User: The target is a peptidoglycan-binding domain-containing protein from Streptomyces, possibly just one domain: MPTAPTADSVGSAQPGESQTVTGPVLRRGDKGPEVAELQQRLRQLSFYTHDITGNFNIQVENSVRSYQSARGISAEPGVYDAATRRSLESETSETSEPD

The starting antibody Fv is: VH: EVQLVESGGGLVQPGGSLRLSCAASGFTFSDYIMNWVRQAPGKGLEWVGEISLTSFGGTTHYAESVKGRFTISRDDSKNSLYLQMNSLKTEDTAVYYCARDDYYESGGIGTYNGFDPWGQGTTVTVSS VL: DIVMTQTPLSLSVTPGQPASISCKSSQSLPEDDGAYYLNWVLQKPGQSPQRLIYEASKRASGVPDRFSGSGSGTDFTLKISRVEAEDVGVYYCMQNESWITFGQGTKLEIK

Backbone model:
Amino acid sequence: MPTAPTADSVGSAQPGESQTVTGPVLRRGDKGPEVAELQQRLRQLSFYTHDITGNFNIQVENSVRSYQSARGISAEPGVYDAATRRSLESETSETSEPD
Amino acid sequence: EVQLVESGGGLVQPGGSLRLSCAASGFTFSDYIMNWVRQAPGKGLEWVGEISLTSFGGTTHYAESVKGRFTISRDDSKNSLYLQMNSLKTEDTAVYYCARDDYYESGGIGTYNGFDPWGQGTTVTVSS
Amino acid sequence: DIVMTQTPLSLSVTPGQPASISCKSSQSLPEDDGAYYLNWVLQKPGQSPQRLIYEASKRASGVPDRFSGSGSGTDFTLKISRVEAEDVGVYYCMQNESWITFGQGTKLEIK
């Protein structure tokens, strides 16, 4: 029963979407839209309760650390690495607009 | 009375090592981020590094000028903060202050209220 | 690192006159719920540093109301409405939005 087109080419049907969780490693001192997205996702789960500033300050670092601990993620504490990103993005949604 | 008292300063030769201590009293030491700040003779204040709460993993961060040579630690059971200084240079000559980060969080909103208190300082002289 | 640049580095003021000290950050400091994590610290002659202003504009306990802080983004100002003899010392701005950095200091003297 050969899977005609789908067995080996499923990834090509939706290139780059949801198949990989990619993005930069973020840490204390980083800034920009990726940090803002991190803040928004952490806030969805109430791990982050401050304004969306786009600055990875100590409050973001502590929130990432708390998230990693709560989910049992083996990662450098307070560093938003690929494993932490995969976990966080799997249980949160992109926010297209702040209100 | 909330108080920080540094000790362990002295004269040391370049390449030597020295360990500073900071004894805390009058507050719950384990609840606070602690910092070291130094001031070279006739110069301004320079942040040396911080150590987070043990409950936050006790992570440390350092100014680039001391990274790899200095190590900050804390012993919450002794209400004490430490600075281990290795490979000392003449540029490390300074008064060293410990300072409590007066970080406050209420209702999920944290505020950084600056450093309060500061210790009285301990003098480190690195000279041949 | 965020570089903090103070101007002037020294000022001499007649008692009763105002003083103003500028602090510029190399990167914009974001507002978080009405706060900027920019602090002013005073070191009086022969003493340890002491907290003066936090969150750019809030006076620490015991600081007289002749001291005020203001600013946003990259530009912050400390003002003393009427300088008194006890105000002599070196004033530092300090940010703790990121890795803590200090300005170079501004020495205030009475002339």

Where is the site?

Expert: It spans target helix residues I58, Q59, E61, N62 and R65, and loop residues including R28, G29, T49, H50, D51, N55 and N57. All structures and binding effects here are computed, not measured. Antibody residues carry HC or LC for heavy or light chain, and unprefixed residues are the target's. Numbering is sequential along each chain.

User: Assuming the LC W99->F candidate is built, would it be predicted to bind better than the start?

Expert: Most likely, yes, so the mutation is kept. The start has no reliable pose, whereas LC F99, in CDR-L3, rests against R28. The smaller ring may fit more easily beside that arginine.

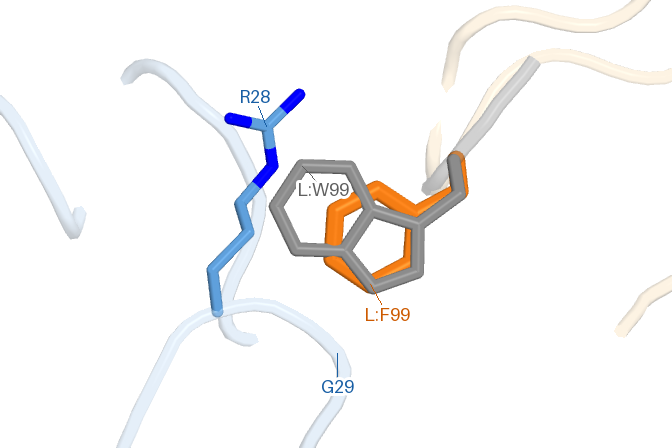
LC W99->F with target R28 and G29, showing the old side chain in gray, the new in orange and the target's residues in blue. The close-ups each come from a single predicted structure, whose polar contacts are dashed; a bond that most other predictions lack is treated as absent in the text.

User: Might HC Y103->G be expected to bind more poorly than the best design so far?

Expert: No, predicted binding is similar, and the tyrosine stays. In CDR-H3 it lies against Q59 and hydrogen-bonds to N62. Glycine does neither, but HC Y112 now meets Q59, perhaps compensating.

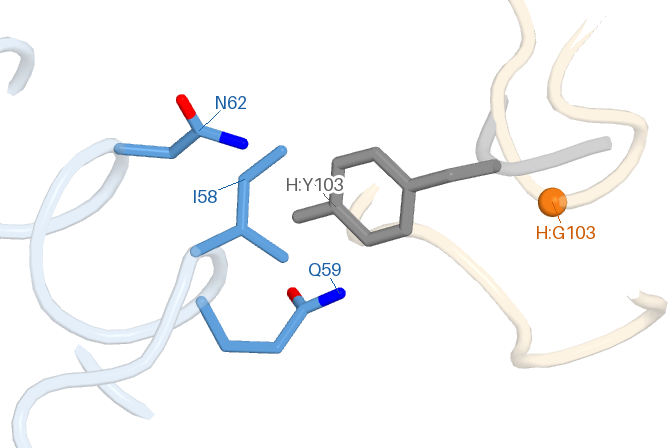
HC Y103->G with target I58, Q59 and N62.

User: Claim: HC Y103->H/E105->Q is predicted to be a better binder. Agree or disagree?

Expert: Disagree; it is predicted to bind worse and is dropped. Beforehand, HC Y103 engages Q59 and N62 while HC E105 grazes N62. Afterward there is no dependable pose to interpret, and neither mutation can be blamed alone.

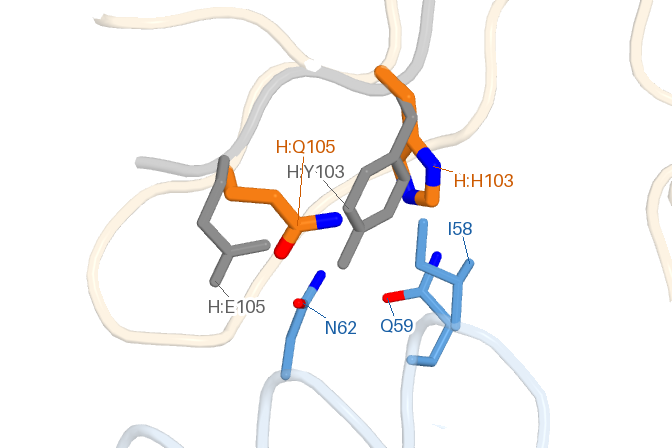
HC Y103->H/E105->Q with target I58, Q59 and N62.

User: Would HC I33->Y beat the best design so far?

Expert: Yes, by a wide predicted margin, and it carries forward. This CDR-H1 isoleucine packs against I58. Tyrosine preserves that packing and adds a hydrogen bond to N62, which plausibly outweighs a lost bond between the HC F56 backbone and R65.

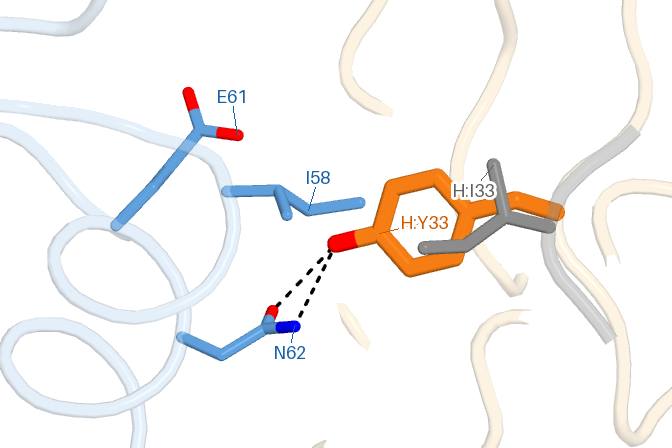
HC I33->Y with target I58, E61 and N62.

User: Might HC I109->Q weaken predicted binding?

Expert: No, similar binding is expected, and it is not adopted. Isoleucine in CDR-H3 only brushes T49, while glutamine packs there and forms a hydrogen bond. LC E97 also gains a bond to N57, yet these additions bring no clear benefit.

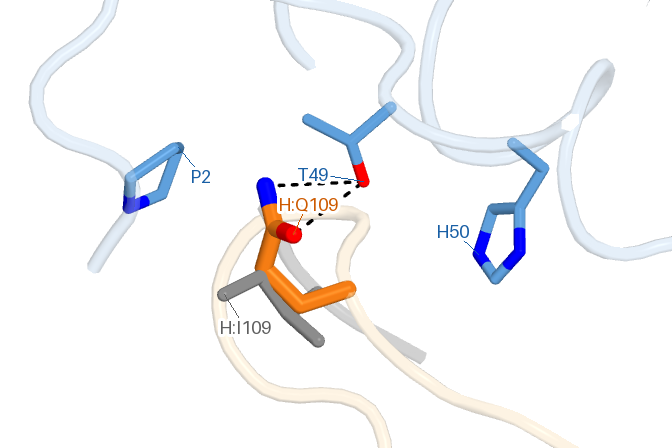
HC I109->Q with target P2, T49 and H50.

User: Claim: HC G110->Y/LC D33->R improves modelled binding. Do you agree?

Expert: Agreed, it is predicted to bind better, and both mutations stay. HC Y110 retains glycine's backbone bond to H50 and adds packing against N62. In CDR-L1, LC R33 retains the backbone bond to D51, lies against H50 and bonds to the T49 backbone. Elsewhere, LC E97 gains a bond to N57, and LC Y37 loses its packing with Q59. Added aromatic surface and a positive charge near acidic D51 could each help, but neither is isolated.

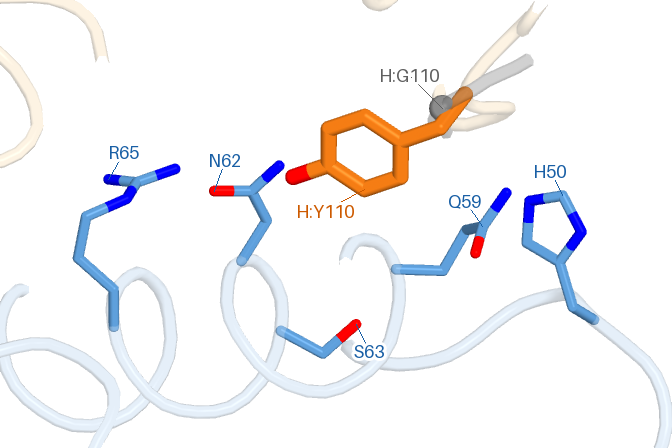
HC G110->Y with target H50, Q59, N62, S63 and R65.

User: If built, would HC T59->V outdo the best design so far?

Expert: Probably not; they are modelled as even, so threonine remains. Either residue at this CDR-H2 position only skims E61 and P77, suggesting the hydroxyl matters little here.

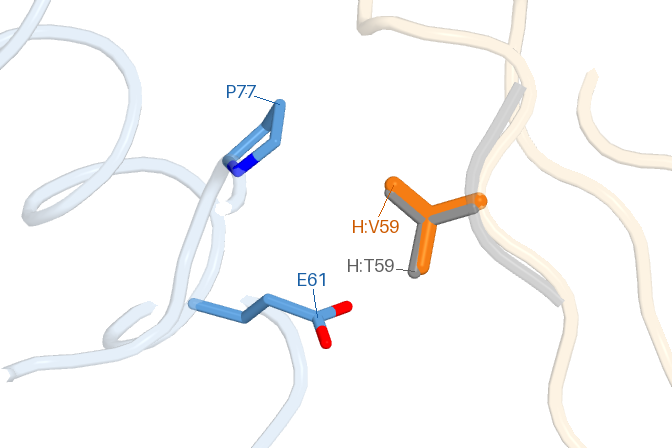
HC T59->V with target E61 and P77.

User: Might LC E97->T be predicted to bind more poorly?

Expert: Yes, far poorer binding is expected. The CDR-L3 glutamate hydrogen-bonds to N55 and N57 and packs against N55. Threonine makes only glancing contact with N57 and I58, and the pose shifts. It is probably too short to bridge the two amides.

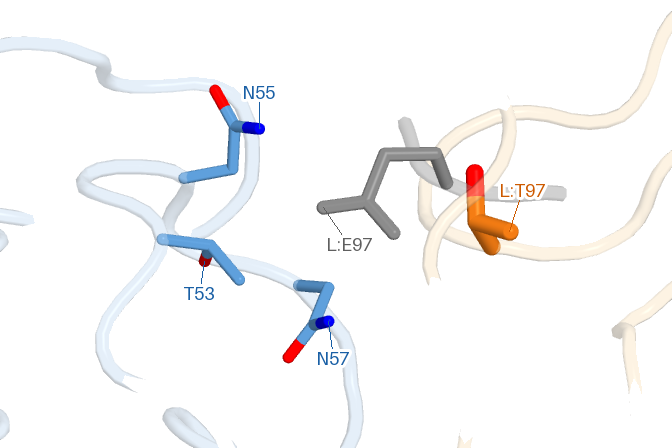
LC E97->T with target T53, N55 and N57.

User: Claim: LC E97->Q beats the best design so far. Agree or disagree?

Expert: Disagree; predicted binding is far worse, so glutamate stays. The antibody takes a different pose, trading the N55 and N57 bonds for packing and a backbone-to-backbone bond with I58. Glutamine matches glutamate in length, so reach alone seems insufficient. The charged carboxylate, accepting hydrogen bonds at both oxygens, probably matters.

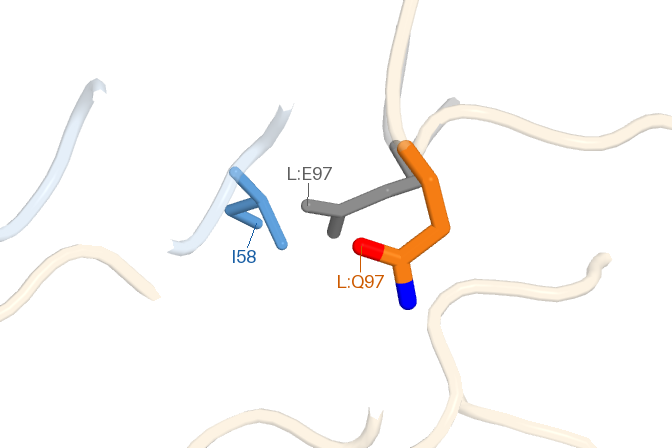
LC E97->Q with target I58, the old binder overlaid on the new pose.

User: Would an HC S52->D candidate come out ahead?

Expert: Probably not; it is predicted to fall short and is set aside. The CDR-H2 serine has no lasting target contact. Aspartate forms a salt bridge with R65, and the HC F56 backbone bonds to R65 too. However, the new charge sits near E61, and repulsion may outweigh those gains.

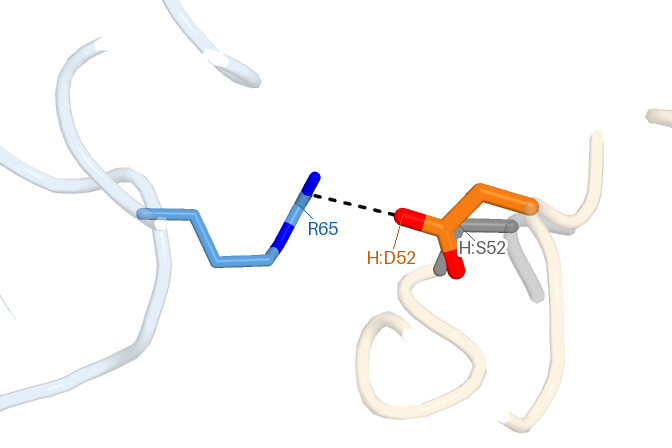
HC S52->D with target R65.

User: Is poorer binding expected from HC Y103->V?

Expert: No, computed binding is similar, and the best design so far stands. Valine gives up tyrosine's packing with I58 and Q59 and its bond to N62. As with glycine, those contacts appear dispensable.

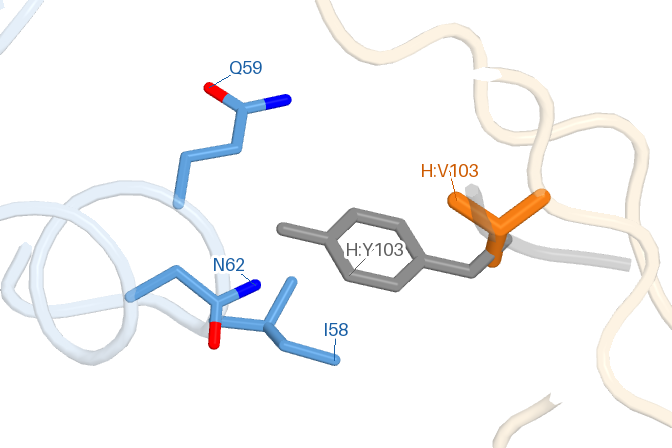
HC Y103->V with target I58, Q59 and N62.

User: Claim: HC Y103->P is modelled as a better binder. Do you agree?

Expert: Agreed, better binding is predicted, and proline is kept. It also gives up tyrosine's contacts, with no stable ones of its own. HC I109 gains packing with H50, HC Y110 moves its packing from N62 to I58, and the HC G108 backbone loses its bond to T49. Since glycine and valine bring no gain, proline's restricted backbone may help shape the loop.

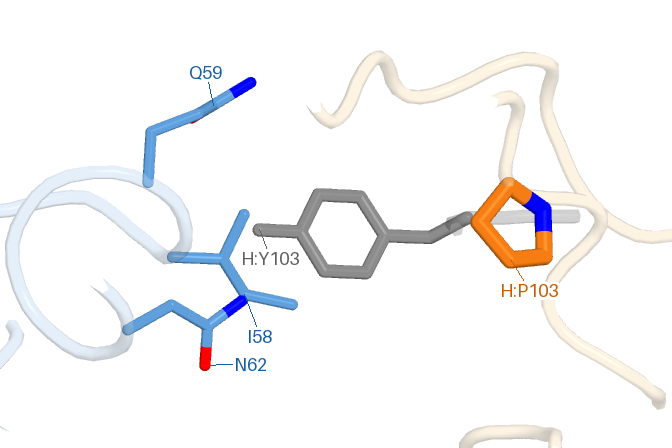
HC Y103->P with target I58, Q59 and N62.

User: Assuming HC F56->L is built, would it beat that design?

Expert: Probably not; weaker binding is expected, so phenylalanine stays. Its ring, in CDR-H2, lies against N62 and R65. Leucine holds onto R65 but loses N62. New hydrogen bonds to R65, from its backbone and from HC T59, apparently cannot replace the ring's broader coverage.

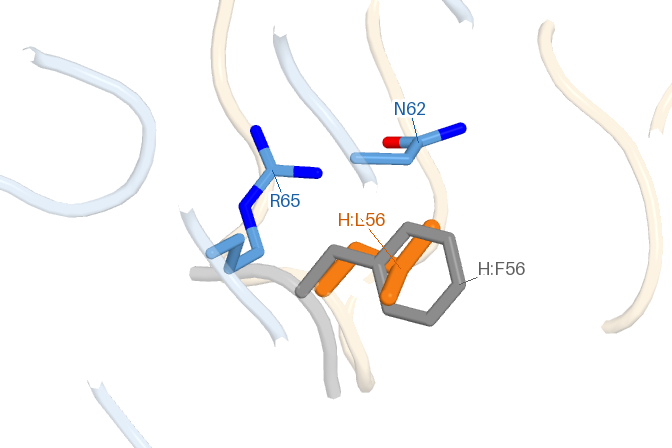
HC F56->L with target N62 and R65.

User: Might HC Y33->N be predicted to bind less well?

Expert: Yes, poorer binding is expected, and tyrosine is retained. Asparagine scarcely reaches I58 and loses the N62 bond, while LC F99 loses contact with G29. HC T59 and the HC F56 backbone gain bonds to R65. Alongside isoleucine's result, this suggests the position needs both bulk and a far-reaching polar tip.

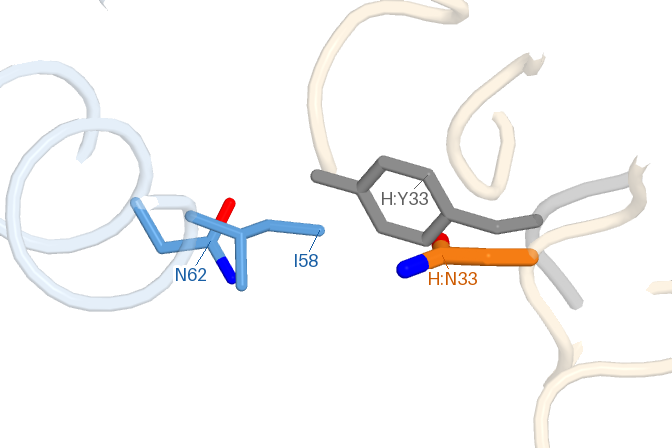
HC Y33->N with target I58 and N62.

User: Claim: LC E31->Y improves on the best design so far. Agree or disagree?

Expert: Disagree; it is modelled as binding worse and is left out. The CDR-L1 glutamate lightly touches D51 and T53, tyrosine grazes only D51, and LC E97 gains packing with N57. These small changes do not explain the loss.

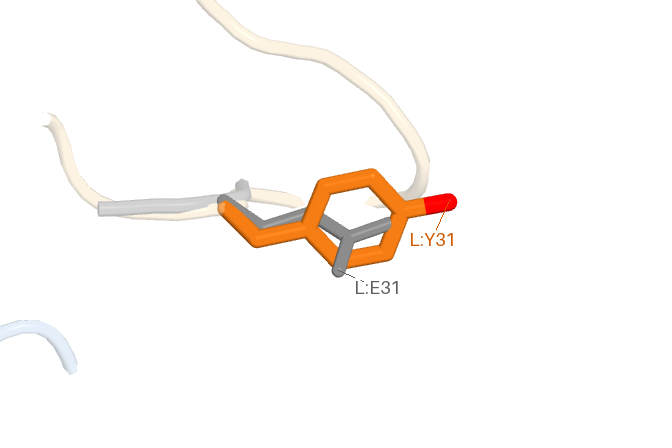
LC E31->Y, with no target residue near enough to draw.

User: Would HC F56->D/LC E97->N be expected to bind better than the best design so far?

Expert: Probably not; it is predicted to fall far short, and neither mutation is kept. HC D56 packs against R65 and bonds to it through the backbone, but loses N62. LC N97 merely brushes N55 and N57, without glutamate's hydrogen bonds. LC S98 gains bonds to R28 and the backbones of G29 and target F56. Both positions suffer from other single mutations, so either could contribute.

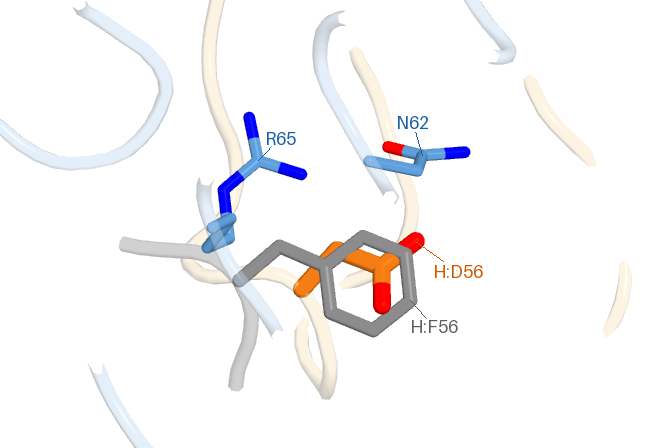
HC F56->D with target N62 and R65.

User: Which candidate is best overall, and what does this target want?

Expert: The best carries HC I33->Y/Y103->P/G110->Y and LC D33->R/W99->F. It has a confidently modelled interface and is predicted to bind far better than the start: VH: EVQLVESGGGLVQPGGSLRLSCAASGFTFSDYYMNWVRQAPGKGLEWVGEISLTSFGGTTHYAESVKGRFTISRDDSKNSLYLQMNSLKTEDTAVYYCARDDPYESGGIYTYNGFDPWGQGTTVTVSS VL: DIVMTQTPLSLSVTPGQPASISCKSSQSLPEDRGAYYLNWVLQKPGQSPQRLIYEASKRASGVPDRFSGSGSGTDFTLKISRVEAEDVGVYYCMQNESFITFGQGTKLEIK

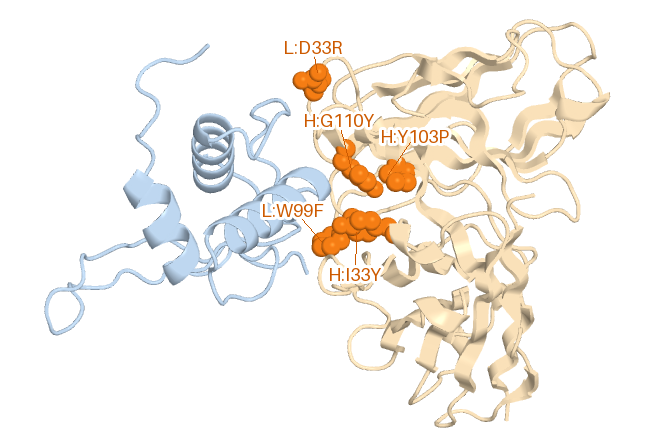
The final complex, with the target pale blue, the binder pale orange and side chains differing from the start as orange spheres.

Along the target helix, the predictions favor aromatics: HC Y33 to cover I58 and bond to N62, and HC F56 to span N62 and R65. At the target loops, they favor the LC E97 carboxylate for N55 and N57, and LC F99 against R28 and G29. HC Y110 by I58 and LC R33 by H50 and D51 are favored as a pair, while HC P103 probably helps through loop shape.

They argue most strongly against replacing LC E97, even with glutamine. They also disfavor shrinking HC Y33 or HC F56, putting tyrosine in place of LC E31, and turning HC S52 into an acid beside E61.